# Shaping a nanobody against a Xanthomonadaceae DNA-binding protein

The starting design is this nanobody: QVQLVESGGGLVQSGDSLRLSCTASGRSISDFLMGWYRQAPGKRRELVADIISPVFIKYADSVKGRFTISRDNTKDTVYLQMNSLKPEDTAVYYCNARSFDEARRYWGKGTQVTVSS

Its target is a DNA-binding protein from Xanthomonadaceae, or possibly one domain of it: MTATELQIAQKYGAPLIPIEAVAEILGRKPNSLRVLVNHGRGDEVLAAKLRACRAQLGRRVMFRVSDIARLIDEA

In silico complex, binder last:
Amino acid sequence: MTATELQIAQKYGAPLIPIEAVAEILGRKPNSLRVLVNHGRGDEVLAAKLRACRAQLGRRVMFRVSDIARLIDEA
Amino acid sequence: QVQLVESGGGLVQSGDSLRLSCTASGRSISDFLMGWYRQAPGKRRELVADIISPVFIKYADSVKGRFTISRDNTKDTVYLQMNSLKPEDTAVYYCNARSFDEARRYWGKGTQVTVSS
């Protein structure tokens, strides 16, 4: 577990987080990030990377904390 | 292309404060993860502070509690407030920008900070 992953896990308390939490971490507006991920408007490279972090929880789309941490660390 | 210009360095005494600024041109800093690095003579360049968002900031252990990084995306500027400076903080301080869409990292030319006892 990286320091980045630990920091996220400590703040949100879950291995899967919603897009609102991802937006908070990345300093983006939630709706802008939702449009980017779902419809591809804007930064296509970031959109692709975020889609790779998605996990399905029933009908809900969530993001793996470990994948978000790796995205940040690899930037 | 983005260009980064640091300012605010100088010669101060132990215990003093300084505020560094880094202004970007070419692209908005809202696209970038911003940071400050430093390099002392004979040492490798090391991370000082890294700011992803207001709620996601990383500091080197040696500066925690003394240094504060912040960013103002409307001014395309990132700041480093340095309090309780020590001689071991003497270094050239570099602004850094990196993003998710490029492997390239952008660096400023640096600003000298010298802390005398």

Numbering runs sequentially along each chain, and residues belong to the nanobody unless marked as the target's. All structures and binding outcomes here are computed, with nothing measured in a laboratory.

In CDR2, S53 hydrogen-bonds to the backbone of target E24 and I25, while I52, V55 and F56 rest against the target's helices. In CDR3, F100 lies on a leucine-rich patch, and R98 and R105 hydrogen-bond to the backbone of target A75.

## CDR3 and the serine of CDR2

Problem: What does D101E+A103S do in CDR3?

Solution: Predicted binding is stronger, and this design becomes the current lead. D101 sits against target V45 and near the like charge of target D43, whereas the longer glutamate only grazes target V45 and L46. Reduced repulsion may help, though the two mutations are not tested separately. Position 103 makes no lasting contact either way.

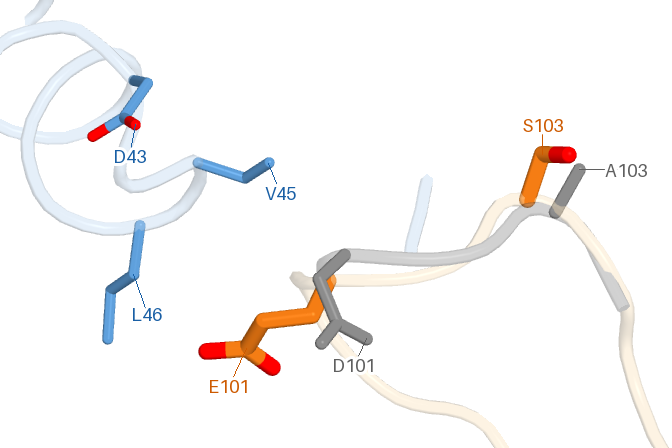
D101E+A103S near target D43, V45 and L46, with old side chains gray, new ones orange and target residues blue. These views use one predicted model apiece and draw its polar contacts as dashes; a bond that most other predictions lack is treated as absent in the text.

Problem: How does S53V fare in CDR2?

Solution: The model predicts much weaker binding and cannot place the nanobody reliably. Valine lacks the hydroxyl with which serine can bond to the backbone of target E24 and I25, and its branch may crowd the site.

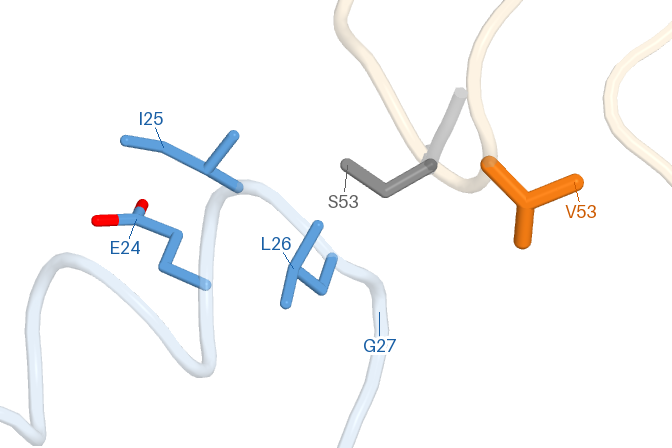
S53V beside target E24, I25, L26 and G27.

Problem: What happens with L33F+S53Q, spanning CDR1 and CDR2?

Solution: Predicted binding is far weaker, with no dependable pose. L33 only brushes target A75, while S53 sits close against the target's backbone. Glutamine may be too long for that spot, but the phenylalanine could also contribute.

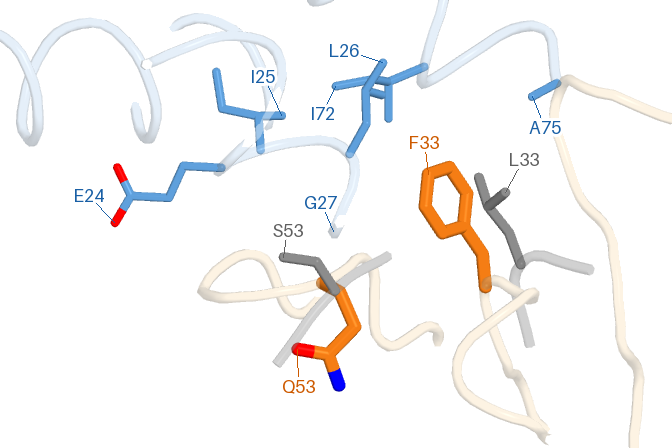
L33F+S53Q with target E24, I25, L26, I72 and A75.

## CDR1 and its neighboring loops

Problem: Does F32L in CDR1 make a difference?

Solution: Binding is predicted to be stronger, so F32L joins the current lead. Neither the aromatic ring nor the smaller leucine touches the target consistently, and the contacts do not explain the gain.

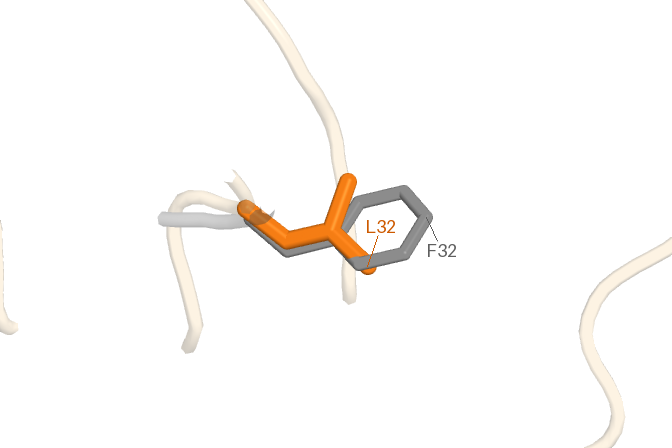
F32L, with no target residue close enough to be drawn.

Problem: What comes of K58R in CDR2?

Solution: The mutation strengthens predicted binding and is kept. Both residues hydrogen-bond to target T4 and form a salt bridge with target D73. Elsewhere, new hydrogen bonds link the D31 backbone to target R28 and S103 to target K49, so arginine's broader charged group may settle the nanobody a little differently.

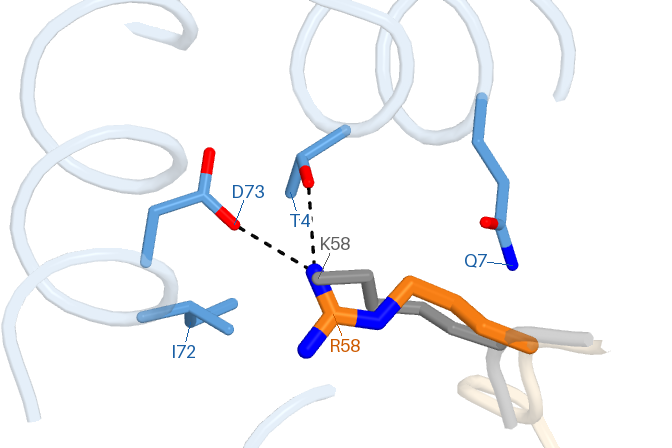
K58R among target T4, Q7, I72 and D73.

Problem: How does CDR2 respond to S53H?

Solution: Computed binding is much weaker, and no convincing complex emerges. Histidine can form hydrogen bonds, but its ring probably cannot fit where serine meets the backbone of target E24 and I25.

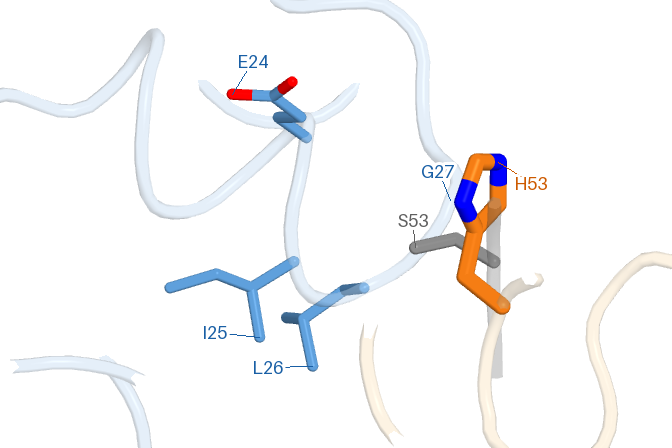
S53H next to target E24, I25, L26 and G27.

Problem: What is the effect of L33W+R98T+R104K, across CDR1 and CDR3?

Solution: Stronger predicted binding makes this the current lead. Where L33 only skims target I72, tryptophan lies against target L26, I72 and A75 and hydrogen-bonds to the backbone of target L26. T98 still touches target A75 but gives up arginine's hydrogen bond, and position 104 has no stable contact before or after. The large ring seems well suited to this nonpolar patch, although this design cannot assign credit to any single mutation.

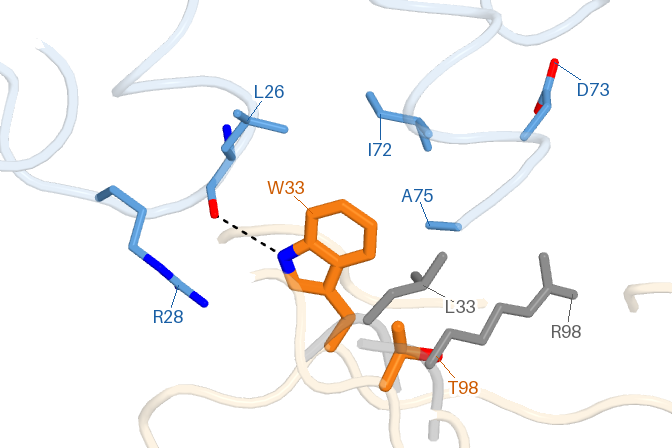
L33W+R98T with target L26, R28, I72, D73 and A75.

## The nonpolar face of CDR2

Problem: What does I52T change?

Solution: Predicted binding becomes far weaker. Threonine gains a hydrogen bond to the backbone of target I25 but loses isoleucine's packing against target I72. The polar contact appears to be a poor trade for covering a hydrophobic side chain.

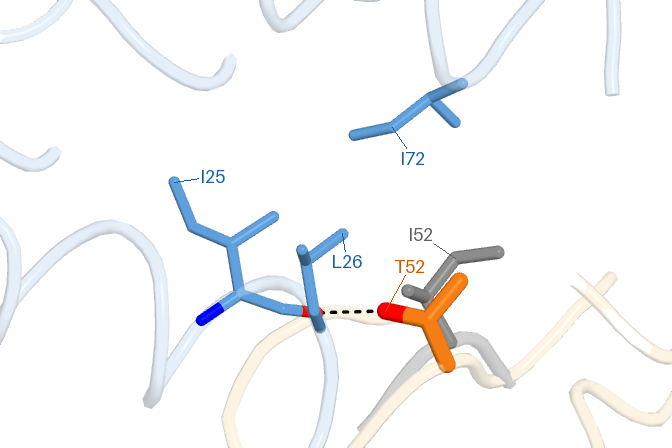
I52T beside target I25, L26 and I72.

Problem: How does S53R+F56Y compare with the current lead?

Solution: It is expected to bind much more weakly, and its placement is uncertain. Arginine puts a long, charged chain in serine's small site, while tyrosine adds a hydroxyl to the ring lying on target T4, Q7, I8 and I25. Either could disturb the fit.

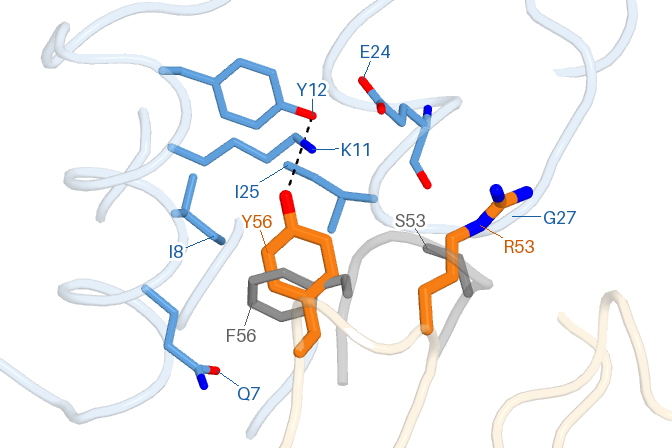
S53R+F56Y near target Q7, I8, K11, E24 and I25.

Problem: And F56W on its own?

Solution: Modelled binding is far weaker, without a trustworthy pose. Tryptophan is aromatic too, so the loss suggests that the surface formed by target T4, Q7, I8 and I25 suits phenylalanine's particular size and shape.

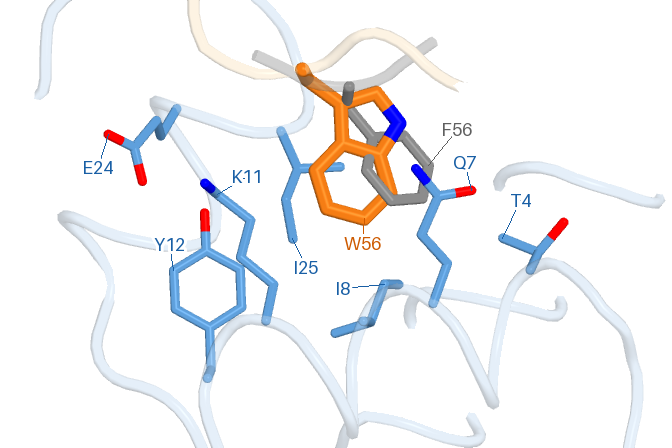
F56W among target T4, Q7, I8, K11 and I25.

## Charged positions in CDR3 and CDR2

Problem: What follows from the charge reversal E101R in CDR3?

Solution: The prediction is much weaker binding. In the current lead, E101 forms a salt bridge with target R28 and rests on target L46. Arginine reaches target D43 and bonds to the backbone of target G42, but it also brings positive charge near target R28. Turning attraction into repulsion probably outweighs the new contacts.

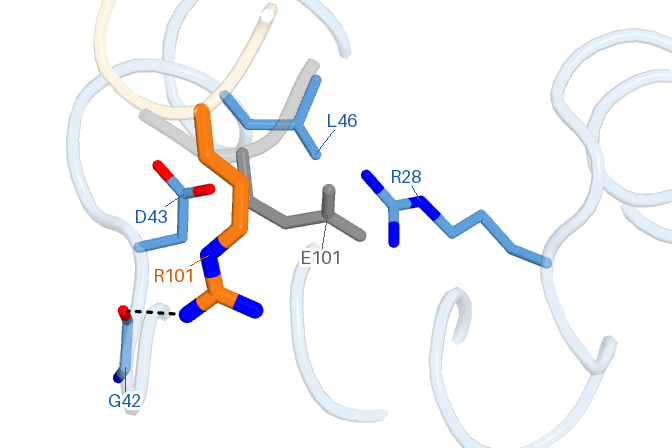
E101R with target R28, G42, D43 and L46.

Problem: Where does R58N+S103N, in CDR2 and CDR3, leave the design?

Solution: It leaves predicted binding far weaker and the pose unresolved. Short, neutral asparagine cannot replace the salt bridge from R58 to target D73. Since S103 has no persistent contact in the current lead, R58N is the likelier cause, though it is not tested alone.

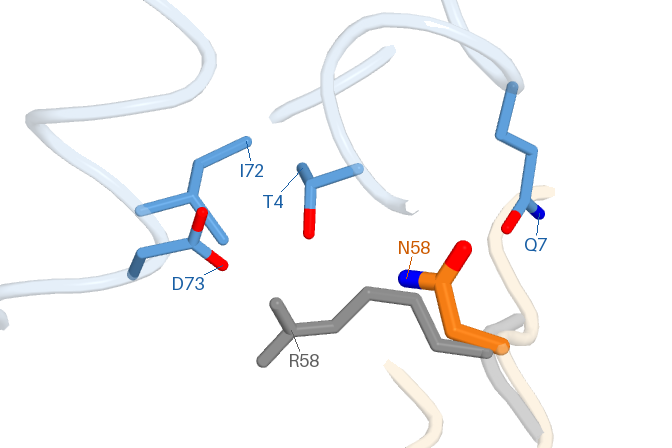
R58N laid onto the earlier design's pose, near target T4, Q7, I72 and D73.

## Around target L26

Problem: What does W33V do in CDR1?

Solution: Computed binding weakens sharply, and the model finds no reliable arrangement. Valine is hydrophobic but has no side-chain hydrogen-bond donor, and it is probably too small to span target L26, I72 and A75. This single mutation shows how much the current lead depends on W33.

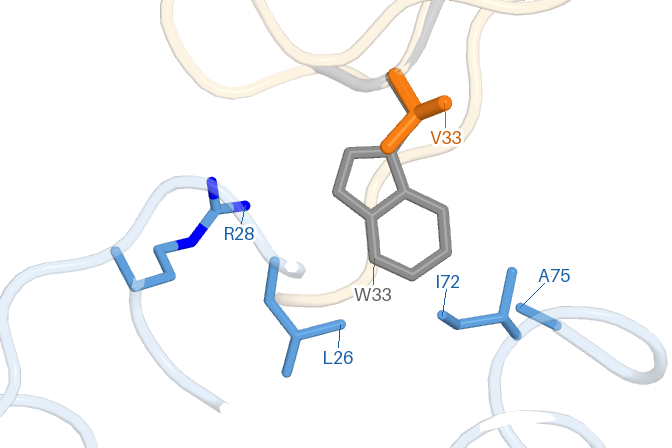
W33V laid onto the earlier design's pose, beside target L26, R28, I72 and A75.

Problem: What about S53T in CDR2?

Solution: Much weaker binding is predicted, with no settled pose. Threonine keeps a hydroxyl and adds just one methyl group, suggesting that bonding to the backbone of target E24 and I25 takes a very small side chain as well as a polar one.

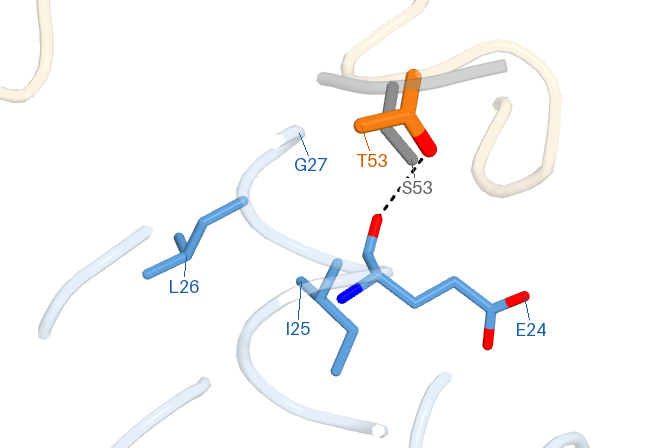
S53T alongside target E24, I25, L26 and G27.

## Around target T4

Problem: How does F56N+R58N play out in CDR2?

Solution: Predicted binding is far weaker, and the complex cannot be modelled with confidence. The design removes both the ring covering target I8 and I25 and the charge paired with target D73. Either loss may matter, and their shares cannot be separated.

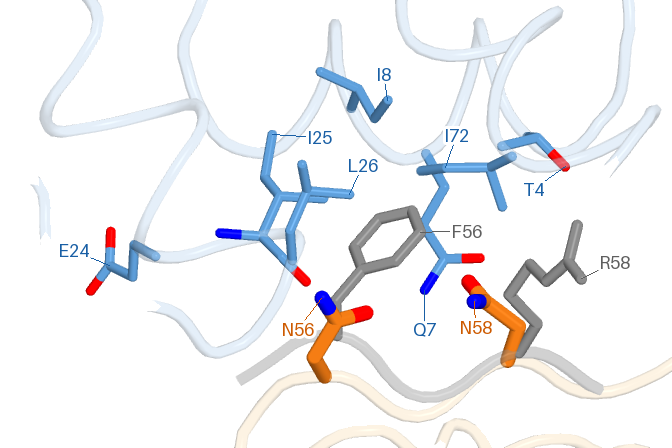
F56N+R58N laid onto the earlier design's pose, with target T4, Q7, I8 and I25.

Problem: What happens when R58K restores the original CDR2 residue?

Solution: Expected binding is much weaker than for the current lead. Lysine keeps the hydrogen bond to target T4 and the salt bridge with target D73, but loses arginine's packing against target T4. I52 also shifts from target I72 to target L26. Arginine's flat end may fit better, though these small changes hardly explain so large a loss.

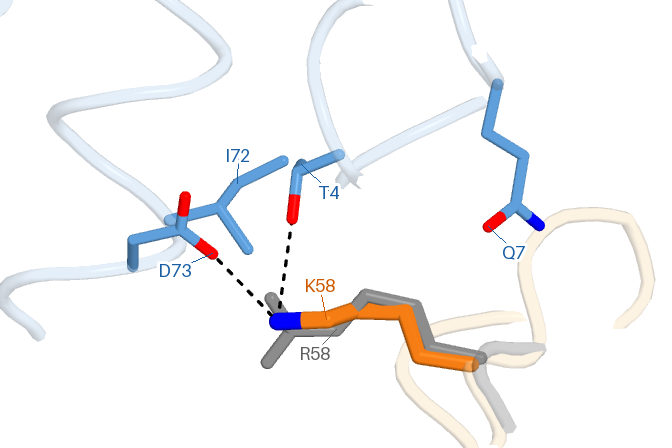
R58K near target T4, Q7, I72 and D73.

## The whole interface

The best design overall carries F32L+L33W+K58R+R98T+D101E+A103S+R104K, and its predicted binding is far stronger than that of the start, with a confidently modelled interface.

Its sequence is: QVQLVESGGGLVQSGDSLRLSCTASGRSISDLWMGWYRQAPGKRRELVADIISPVFIRYADSVKGRFTISRDNTKDTVYLQMNSLKPEDTAVYYCNATSFEESKRYWGKGTQVTVSS

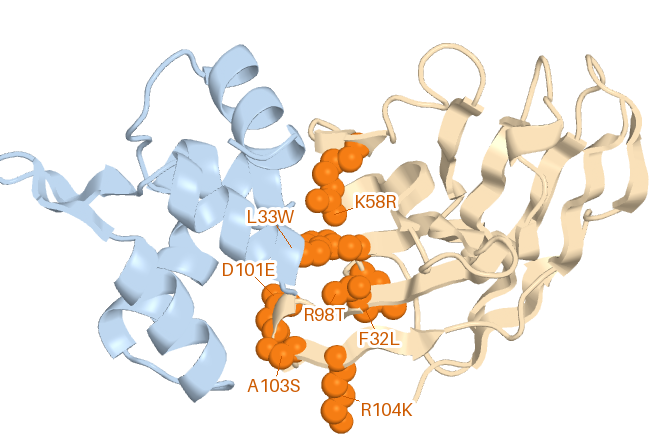
The whole final complex, with the target pale blue, the binder pale orange and side chains that differ from the start as orange spheres.

The predictions favor hydrophobic cover over target L26, I72 and A75, supplied by tryptophan at 33 and isoleucine at 52, with phenylalanine at 56 against target I8 and I25. They favor serine at 53 for bonding to the target's backbone, arginine at 58 opposite target D73, and glutamate at 101 beside target R28. F100 on the target's leucines and R105 at target A75 also take part, though neither is varied.

By the same predictions, a binder should avoid anything larger than serine at 53, a small side chain at 33, polar threonine at 52, a bulkier ring at 56 and positive charge at 101. At 58, even lysine's matching charge does not stand in for arginine.